User: An arginine on a helix stands out in this site on an OTU domain-containing protein from Streblomastix strix. How does my nanobody meet it?

Target: MRNIQVQTQNSVPDEIEIMRQEVQLIGGTVRNNRGMGNCLFYAIADQLHRLGVTAATVRRDTCQYLLDHMQENIELFDETESIENYGKRMQQNGEYGDRRLFRAICNLYHVRIRIRMVNNVTFEQGDDHDPIIEIGYVSRIHYVSIRFD

Starting nanobody: QVQLVESGGGSVQAGGSLRLSCAASGTIRDLWIVGWFRQAPGKEREGVAALIVGNGLTYYADSVKGRFTVSLDNAKNTVYLQMNSLKPEDTALYYCAAIPRGTSLSSYESSYGYWGQGTQVTVSA

The two are predicted to dock like this:
């Protein structure tokens, strides 16, 4: 009786590899980062390199904008954390940014943002007349920059 | 089509001040960003400052932060670069440049599309 050795295979590529493939088919490139909790701000800074901003500057200025314009964003927050507490916490290096910052980013930099997810799902925020930036969102936590040639 | 014209360059001693102007021929509201750049002889062109036209937000290179100020006069279609506490290393040909609204910033080819001819700033020791 032959012993059949069970081969373990990678079951499914992680979402970043799926996104790389989908983006490549439409002429783009995923620009990843080692940002961990800073990943959203690295992705935004890469899209806004013409301003000369860093991820740290993007975090600081976006959080300050949110705190200065809380009424514009209050509906994005519920009783689990106030917008004020979120904005102050989010000023700290390494805190994971999320979708609650997108309107503030758009209004601060006067841009429209497209967030791409796997299976070509997209979400857009911002004014149709503003220039567009594009970032990817993978694995429910990680943000990357997307460039087209 | 937007034309950009710089003015206000000249010679000044270290510690002095100059104000550069960038006049736009069209409506400045049609621009997303106006940037100031400089190029010293034998060096690469570098970004100095930028202003987002829609809200007046400004960003500065570390080498000029606290000394240079960018501002916008919508009525005159003009962006200014106020340069204070000038140093010999600020000597360069200064350019303004702009990116129109409606640009895709995710495209590598979406660089500053409009450039002025430049104005010389010379700072003597």
């Amino acid at each position: 009786m032959r012993n059949i050795q069970v081969q373990t295979q990678n079951s499914v590529p992680d979402e970043i590899e799926i996104m790389r493939q989908e983006v490549q088919l439409i002429g783009g490139t995923v620009r990843n980062n080692r940002g961990m909790g800073n990943c959203l701000f690295y992705a935004i800074a890469d899209q806004l390199h013409r301003l000369g901003v860093t991820a740290a500057t993007v975090r600081r200025d976006t959080c300050q904008y949110l705190l200065d314009h809380m009424q514009e964003n209050i509906e994005l927050f519920d009783e689990t954390e106030s917008i004020e507490n979120y904005g102050k916490r989010m000023q700290q290096n390494g805190e994971y940014g999320d979708r609650r910052l997108f309107r503030a980013i758009c209004n601060l930099y006067h841009v429209r943002i497209r967030i791409r997810m796997v299976n070509n799902v997209t979400f857009e925020q911002g004014d149709d007349h503003d220039p567009i930036i594009e970032i990817g969102y993978v694995s429910r936590i990680h943000y990357v920059s997307i460039r087209f040639d | 089509q937007v034309q950009l014209v710089e003015s206000g360059g000249g010679s000044v001693q270290a510690g002095g001040s100059l104000r550069l102007s960038c006049a736009a021929s069209g409506t400045i509201r049609d621009l997303w960003i106006v940037g100031w750049f400089r190029q010293a002889p034998g060096k690469e062109r570098e970004g100095v400052a930028a202003l987002i036209v829609g809200n007046g937000l400004t960003y500065y290179a570390d080498s000029v932060k606290g000394r240079f100020t960018v501002s916008l006069d919508n009525a005159k279609n003009t962006v200014y670069l106020q340069m204070n506490s000038l140093k010999p290393e600020d000597t360069a040909l200064y350019y303004c440049a702009a990116i129109p609204r409606g640009t895709s910033l995710s495209s590598y080819e979406s660089s500053y599309g409009y450039w002025g001819q430049g104005t010389q700033v010379t700072v003597s020791a």

Model: That arginine, R50, meets the binder's CDR3, while CDR1 and CDR2 cover a patch around target L51 and H110. Numbering is sequential along each chain, not an antibody scheme. All structures and outcomes here are computed predictions, untested by experiment.

User: Could G54D with L57I give the binder a tighter hold?

Model: No, a far looser hold is predicted. In CDR2, G54 grazes target H110 and L57 rests on target L108; after the swaps, no reliable pose emerges. Aspartate may crowd the spot, but neither swap can be blamed alone.

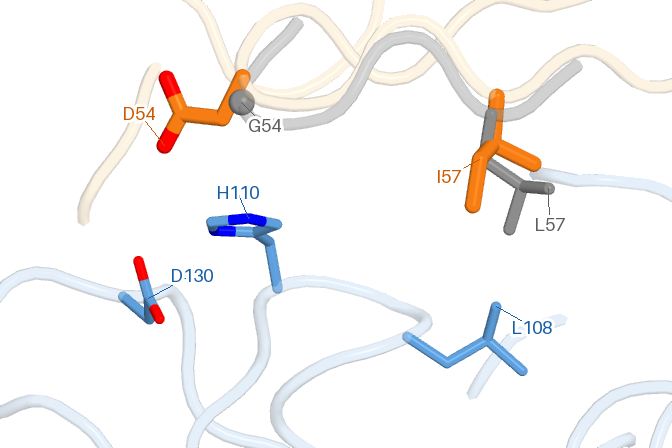
G54D and L57I near target L108 and H110, with old side chains gray, new ones orange and target residues blue. The close-ups each come from a single predicted structure, whose polar contacts are dashed; a bond that most other predictions lack is treated as absent in the text.

User: Is N55K neutral for binding?

Model: No, it's predicted to be detrimental. This CDR2 asparagine hydrogen-bonds to the target backbone at L108. Lysine still touches target H110 but bonds to N107's backbone instead, perhaps a poorer fit for a long side chain.

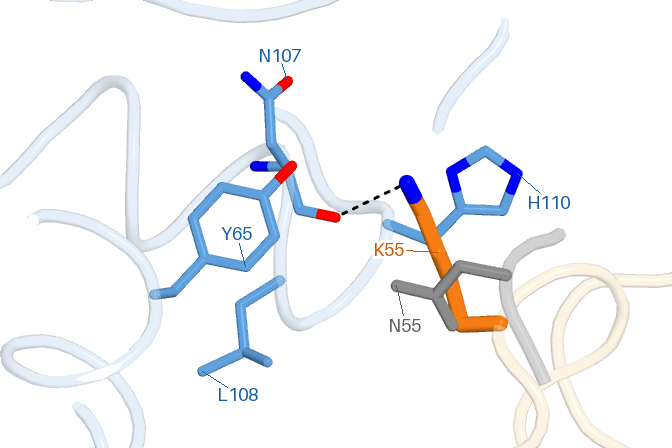
N55K beside target N107, L108 and H110.

User: How does W32V with S111Q change affinity?

Model: It probably lowers it sharply, the predictions say. W32 in CDR1 lies against target L48, H110, V111 and P131 and hydrogen-bonds to the backbone, while S111 in CDR3 only skims target R50. The variant has no dependable pose. Losing the large ring is the likelier cause, though it isn't isolated.

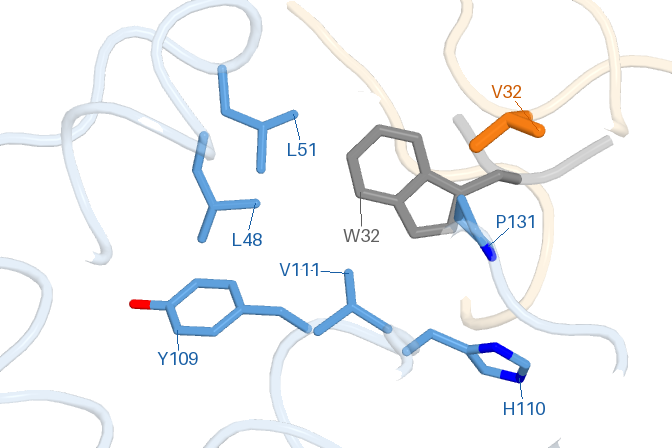
W32V among target L48, H110, V111 and P131.

User: Could N55S tighten the hold?

Model: No, the modelled hold stays similar. Serine gives up packing against target H110 but keeps the bond to L108's backbone, suggesting that bond matters more. The working design retains N55.

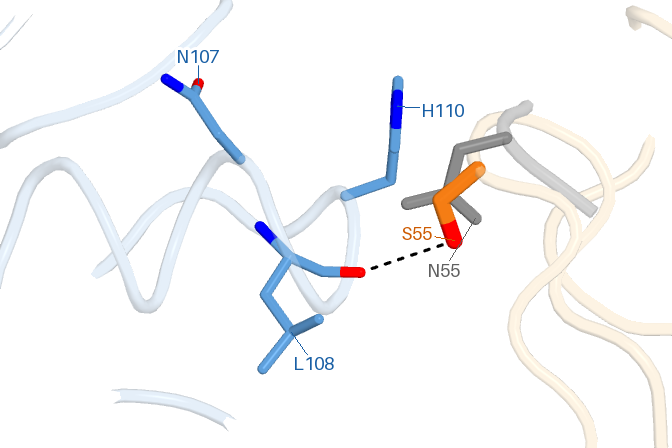
N55S beside target L108 and H110.

User: Is W32N with S110D a neutral change?

Model: No, it's predicted to be severely detrimental. No convincing pose remains. Asparagine presumably cannot cover tryptophan's largely nonpolar patch, although the CDR3 swap, where S110 brushes target R50, may contribute.

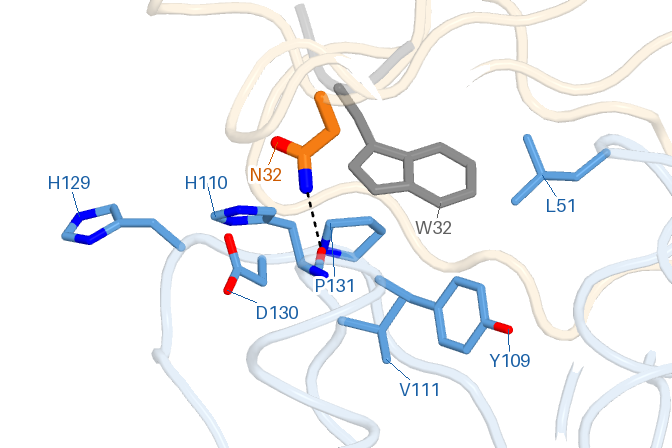
W32N near target H110, V111 and P131.

User: How does S111D change affinity?

Model: It's expected to raise it, so D111 enters the working design. Both serine and aspartate hardly touch target R50, so direct contacts don't explain the gain. Longer-range attraction to the positive arginine is plausible.

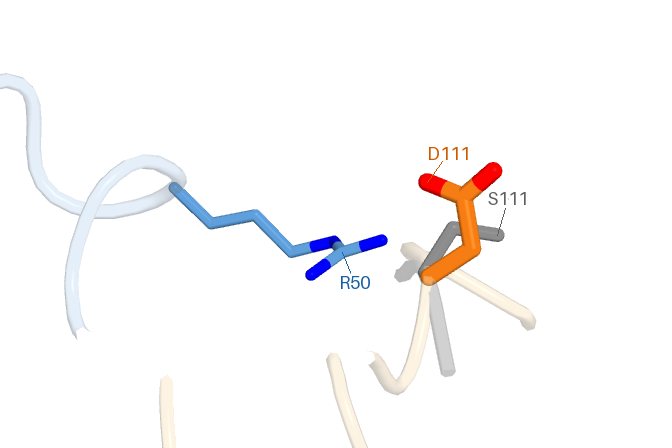
S111D beside target R50.

User: Could T103V with Y108E strengthen the hold?

Model: Yes, a tighter hold is predicted, and both CDR3 swaps stay. T103 only grazes target P131 going into this round, whereas V103 pairs backbones with target I132. Binder position 108 goes from packing against target F148 to bonding with its backbone and lying against R147. Glutamate may suit that arginine despite the target's nearby D149, but the credit can't be divided.

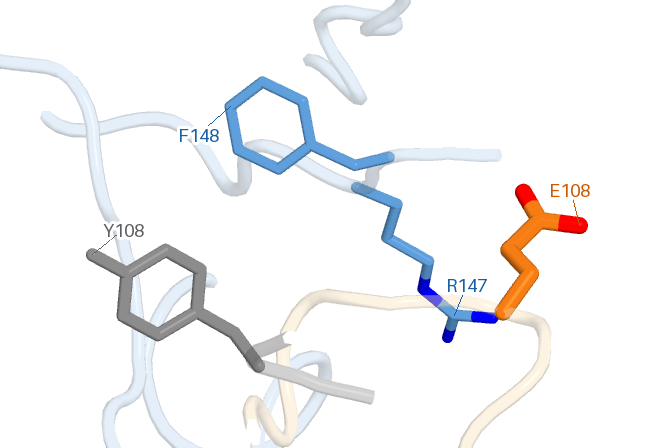
Y108E near target R147 and F148, with the old binder overlaid on the new pose.

User: Is I99V neutral?

Model: No, it's computed to be beneficial, and it is kept. The smaller CDR3 residue largely withdraws from target R50, which gains a hydrogen bond from binder S110 and a salt bridge with D111. Trimming may free the arginine for polar partners. Binder Y59 also gains a bond to target D61.

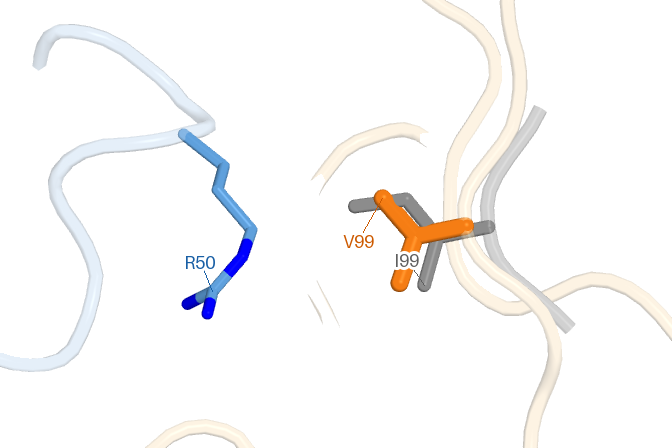
I99V beside target R50.

User: What does R101N do to affinity?

Model: Predicted affinity is about unchanged, and R101 stays. This CDR3 arginine bonds to target H129 and forms a salt bridge with D130, while asparagine scarcely reaches the surface. Those contacts may be worth little, or be offset by a new bond from binder S106 to target Q47.

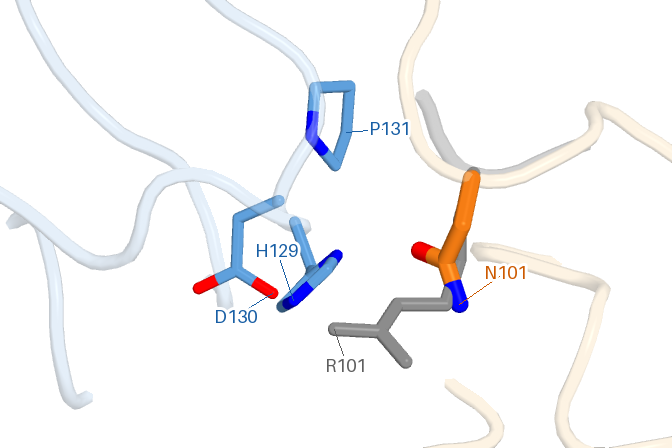
R101N near target H129, D130 and P131.

User: Could S107N give a tighter hold?

Model: No, a looser one is predicted. Either CDR3 residue bonds to target R50 through its backbone, but binder S110 loses a hydrogen bond to that arginine, so asparagine may disturb the loop.

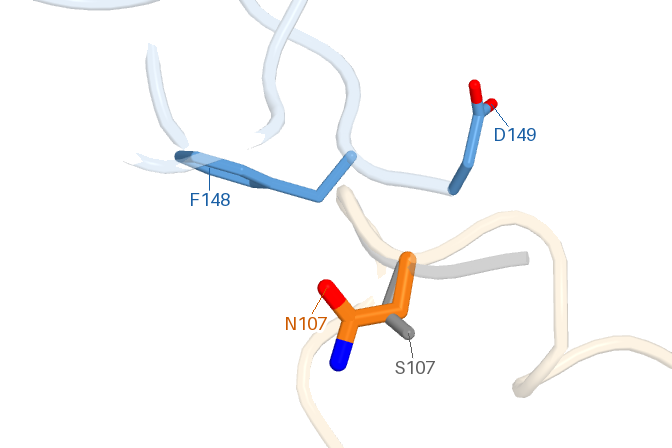
S107N near target F148 and D149.

User: Is L105I neutral as far as binding goes?

Model: No, it's modelled as strongly detrimental. Leucine in CDR3 nestles against target R50, P131 and I133. Isoleucine loses the R50 packing, and both it and binder V103 lose their backbone bonds to target I132. Branching next to the backbone may distort that pairing.

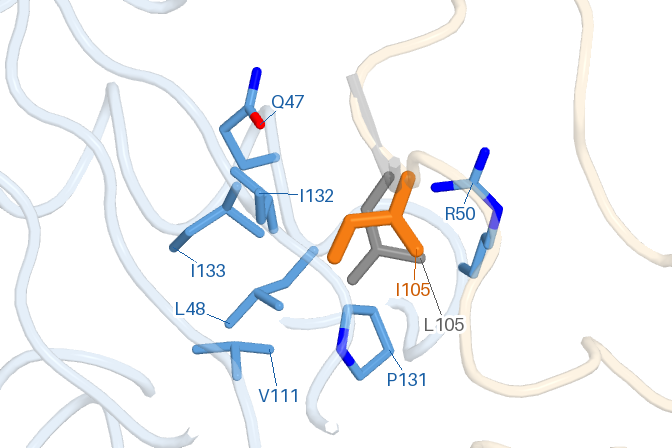
L105I among target R50, P131, I132 and I133.

User: How does D111Y affect affinity?

Model: A large drop is expected. Aspartate's salt bridge to target R50 gives way to a glancing touch, and binder Y59 loses contacts too. This fits a preference for negative charge here.

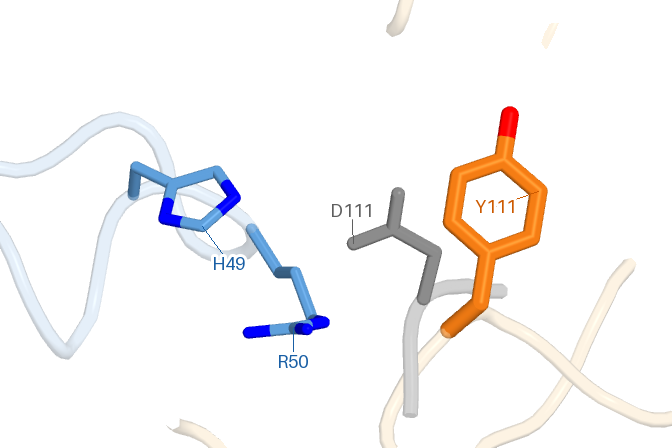
D111Y beside target H49 and R50.

User: Could L105P with D111T improve the hold?

Model: No, the predicted hold is much looser. Proline shifts onto target I132 and F148, losing leucine's backbone bonds, plausibly in part because it has no amide hydrogen. Threonine forfeits the salt bridge to target R50. Either could be costly.

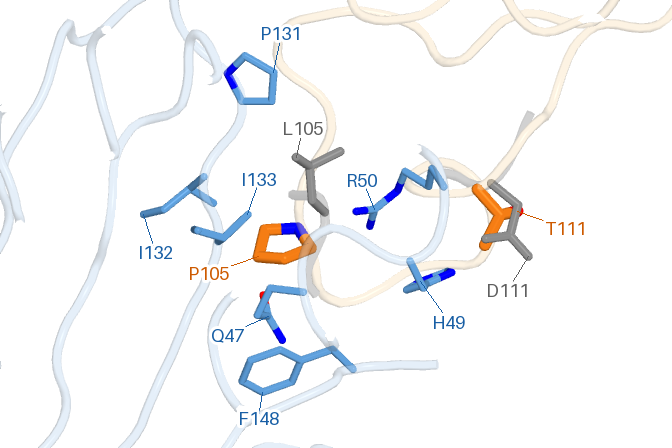
L105P and D111T near target R50, I132 and F148.

User: Is I33W a neutral swap?

Model: No, it's computed to be very harmful. Isoleucine in CDR1 touches target R50 and L51, while tryptophan keeps only L51. Binder S110 and Y112 also lose bonds to R50, suggesting the bulk displaces CDR3.

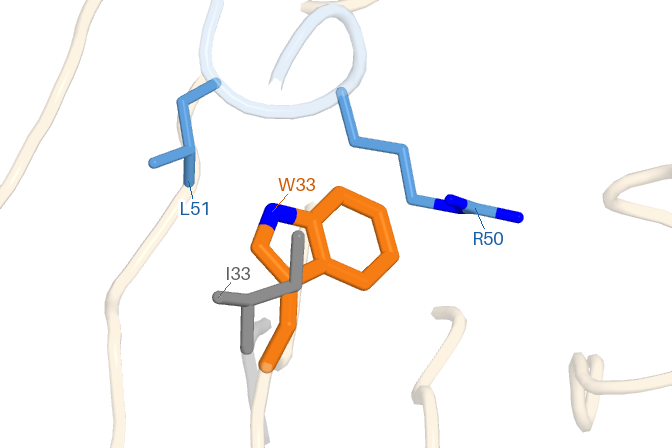
I33W beside target R50 and L51.

User: How does I52R change affinity?

Model: Predicted affinity falls steeply. Isoleucine in CDR2 sits against target L51, Y109 and H110, and arginine yields no trustworthy pose. A long, charged side chain probably fits this mostly nonpolar patch poorly.

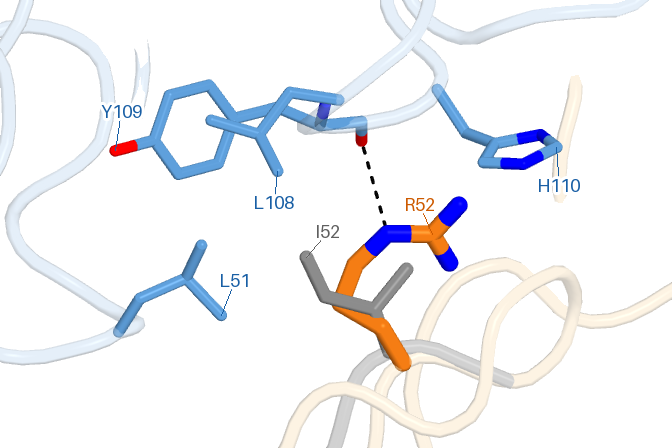
I52R near target L51, Y109 and H110.

User: Could L105V make the hold tighter?

Model: No, the modelled hold loosens. Like isoleucine, valine loses packing against target R50 and costs binder V103 its backbone bond. It keeps its own bond to target I132, which may explain the milder penalty.

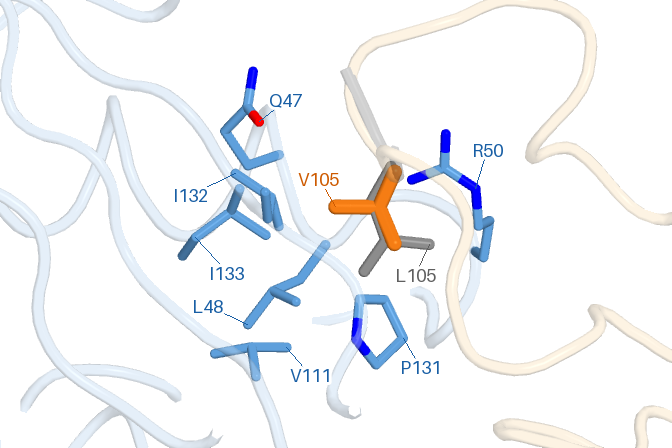
L105V among target R50, P131, I132 and I133.

User: Is G54A with E109K neutral?

Model: No, the pair is predicted to be beneficial and joins the working design. Alanine settles against target H110, which glycine only grazes. In CDR3, lysine reaches target D149, where glutamate has no steady partner. Added packing or charge attraction could be responsible, and the gain comes even though binder D111 loses its salt bridge and S110 a hydrogen bond to target R50.

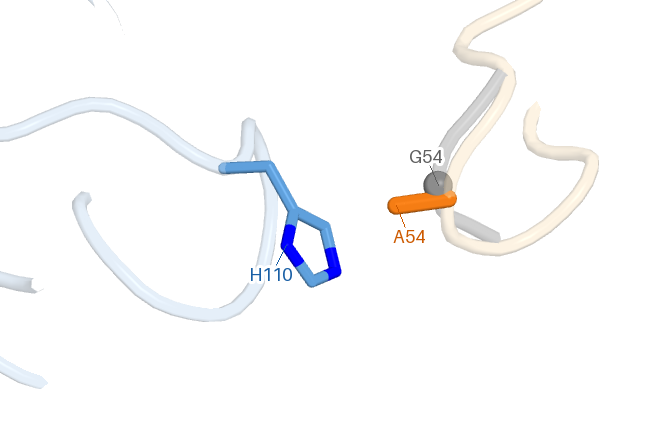
G54A beside target H110.

User: How does I52Y with S104R change affinity?

Model: It's expected to lower it greatly. Tyrosine keeps target L51 and Y109 but loses H110. In CDR3, S104 skims target I132, whereas arginine forms a salt bridge with target E134 and touches F148, but approaches the positive R114. Crowding, repulsion or both may be at work.

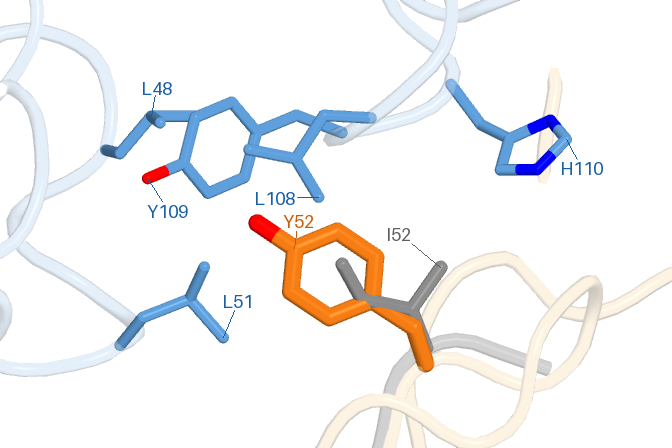
I52Y near target L51, Y109 and H110.

User: Which design comes out best overall?

Model: The one carrying G54A, I99V, T103V, Y108E, E109K and S111D. It is predicted to bind far better than the start, with a confidently modelled interface.

Its sequence: QVQLVESGGGSVQAGGSLRLSCAASGTIRDLWIVGWFRQAPGKEREGVAALIVANGLTYYADSVKGRFTVSLDNAKNTVYLQMNSLKPEDTALYYCAAVPRGVSLSSEKSDYGYWGQGTQVTVSA

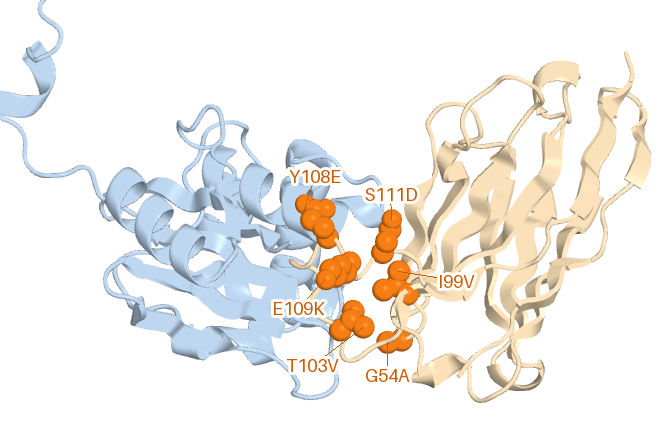
The final complex, with the target pale blue, the binder pale orange and changed side chains as orange spheres.

User: What does this target want from a binder?

Model: The predictions favor closely fitted nonpolar side chains over target L51 and H110: a large ring at binder position 32, isoleucines at 33 and 52, and something small at 54. A short polar residue at 55 suits the target backbone at L108.

In CDR3, they favor leucine at 105 and backbone pairing with target I132 and F148. Near target R50, they prefer a compact valine at binder 99, serine at 107 and aspartate at 111. Binder E108 and K109 complement target R147 and D149, although each, like V103, is supported only as part of a pair.

They argue against shrinking binder W32, adding bulk at 33 or 52, placing lysine at 55, or replacing L105 with proline or a side chain that branches next to the backbone.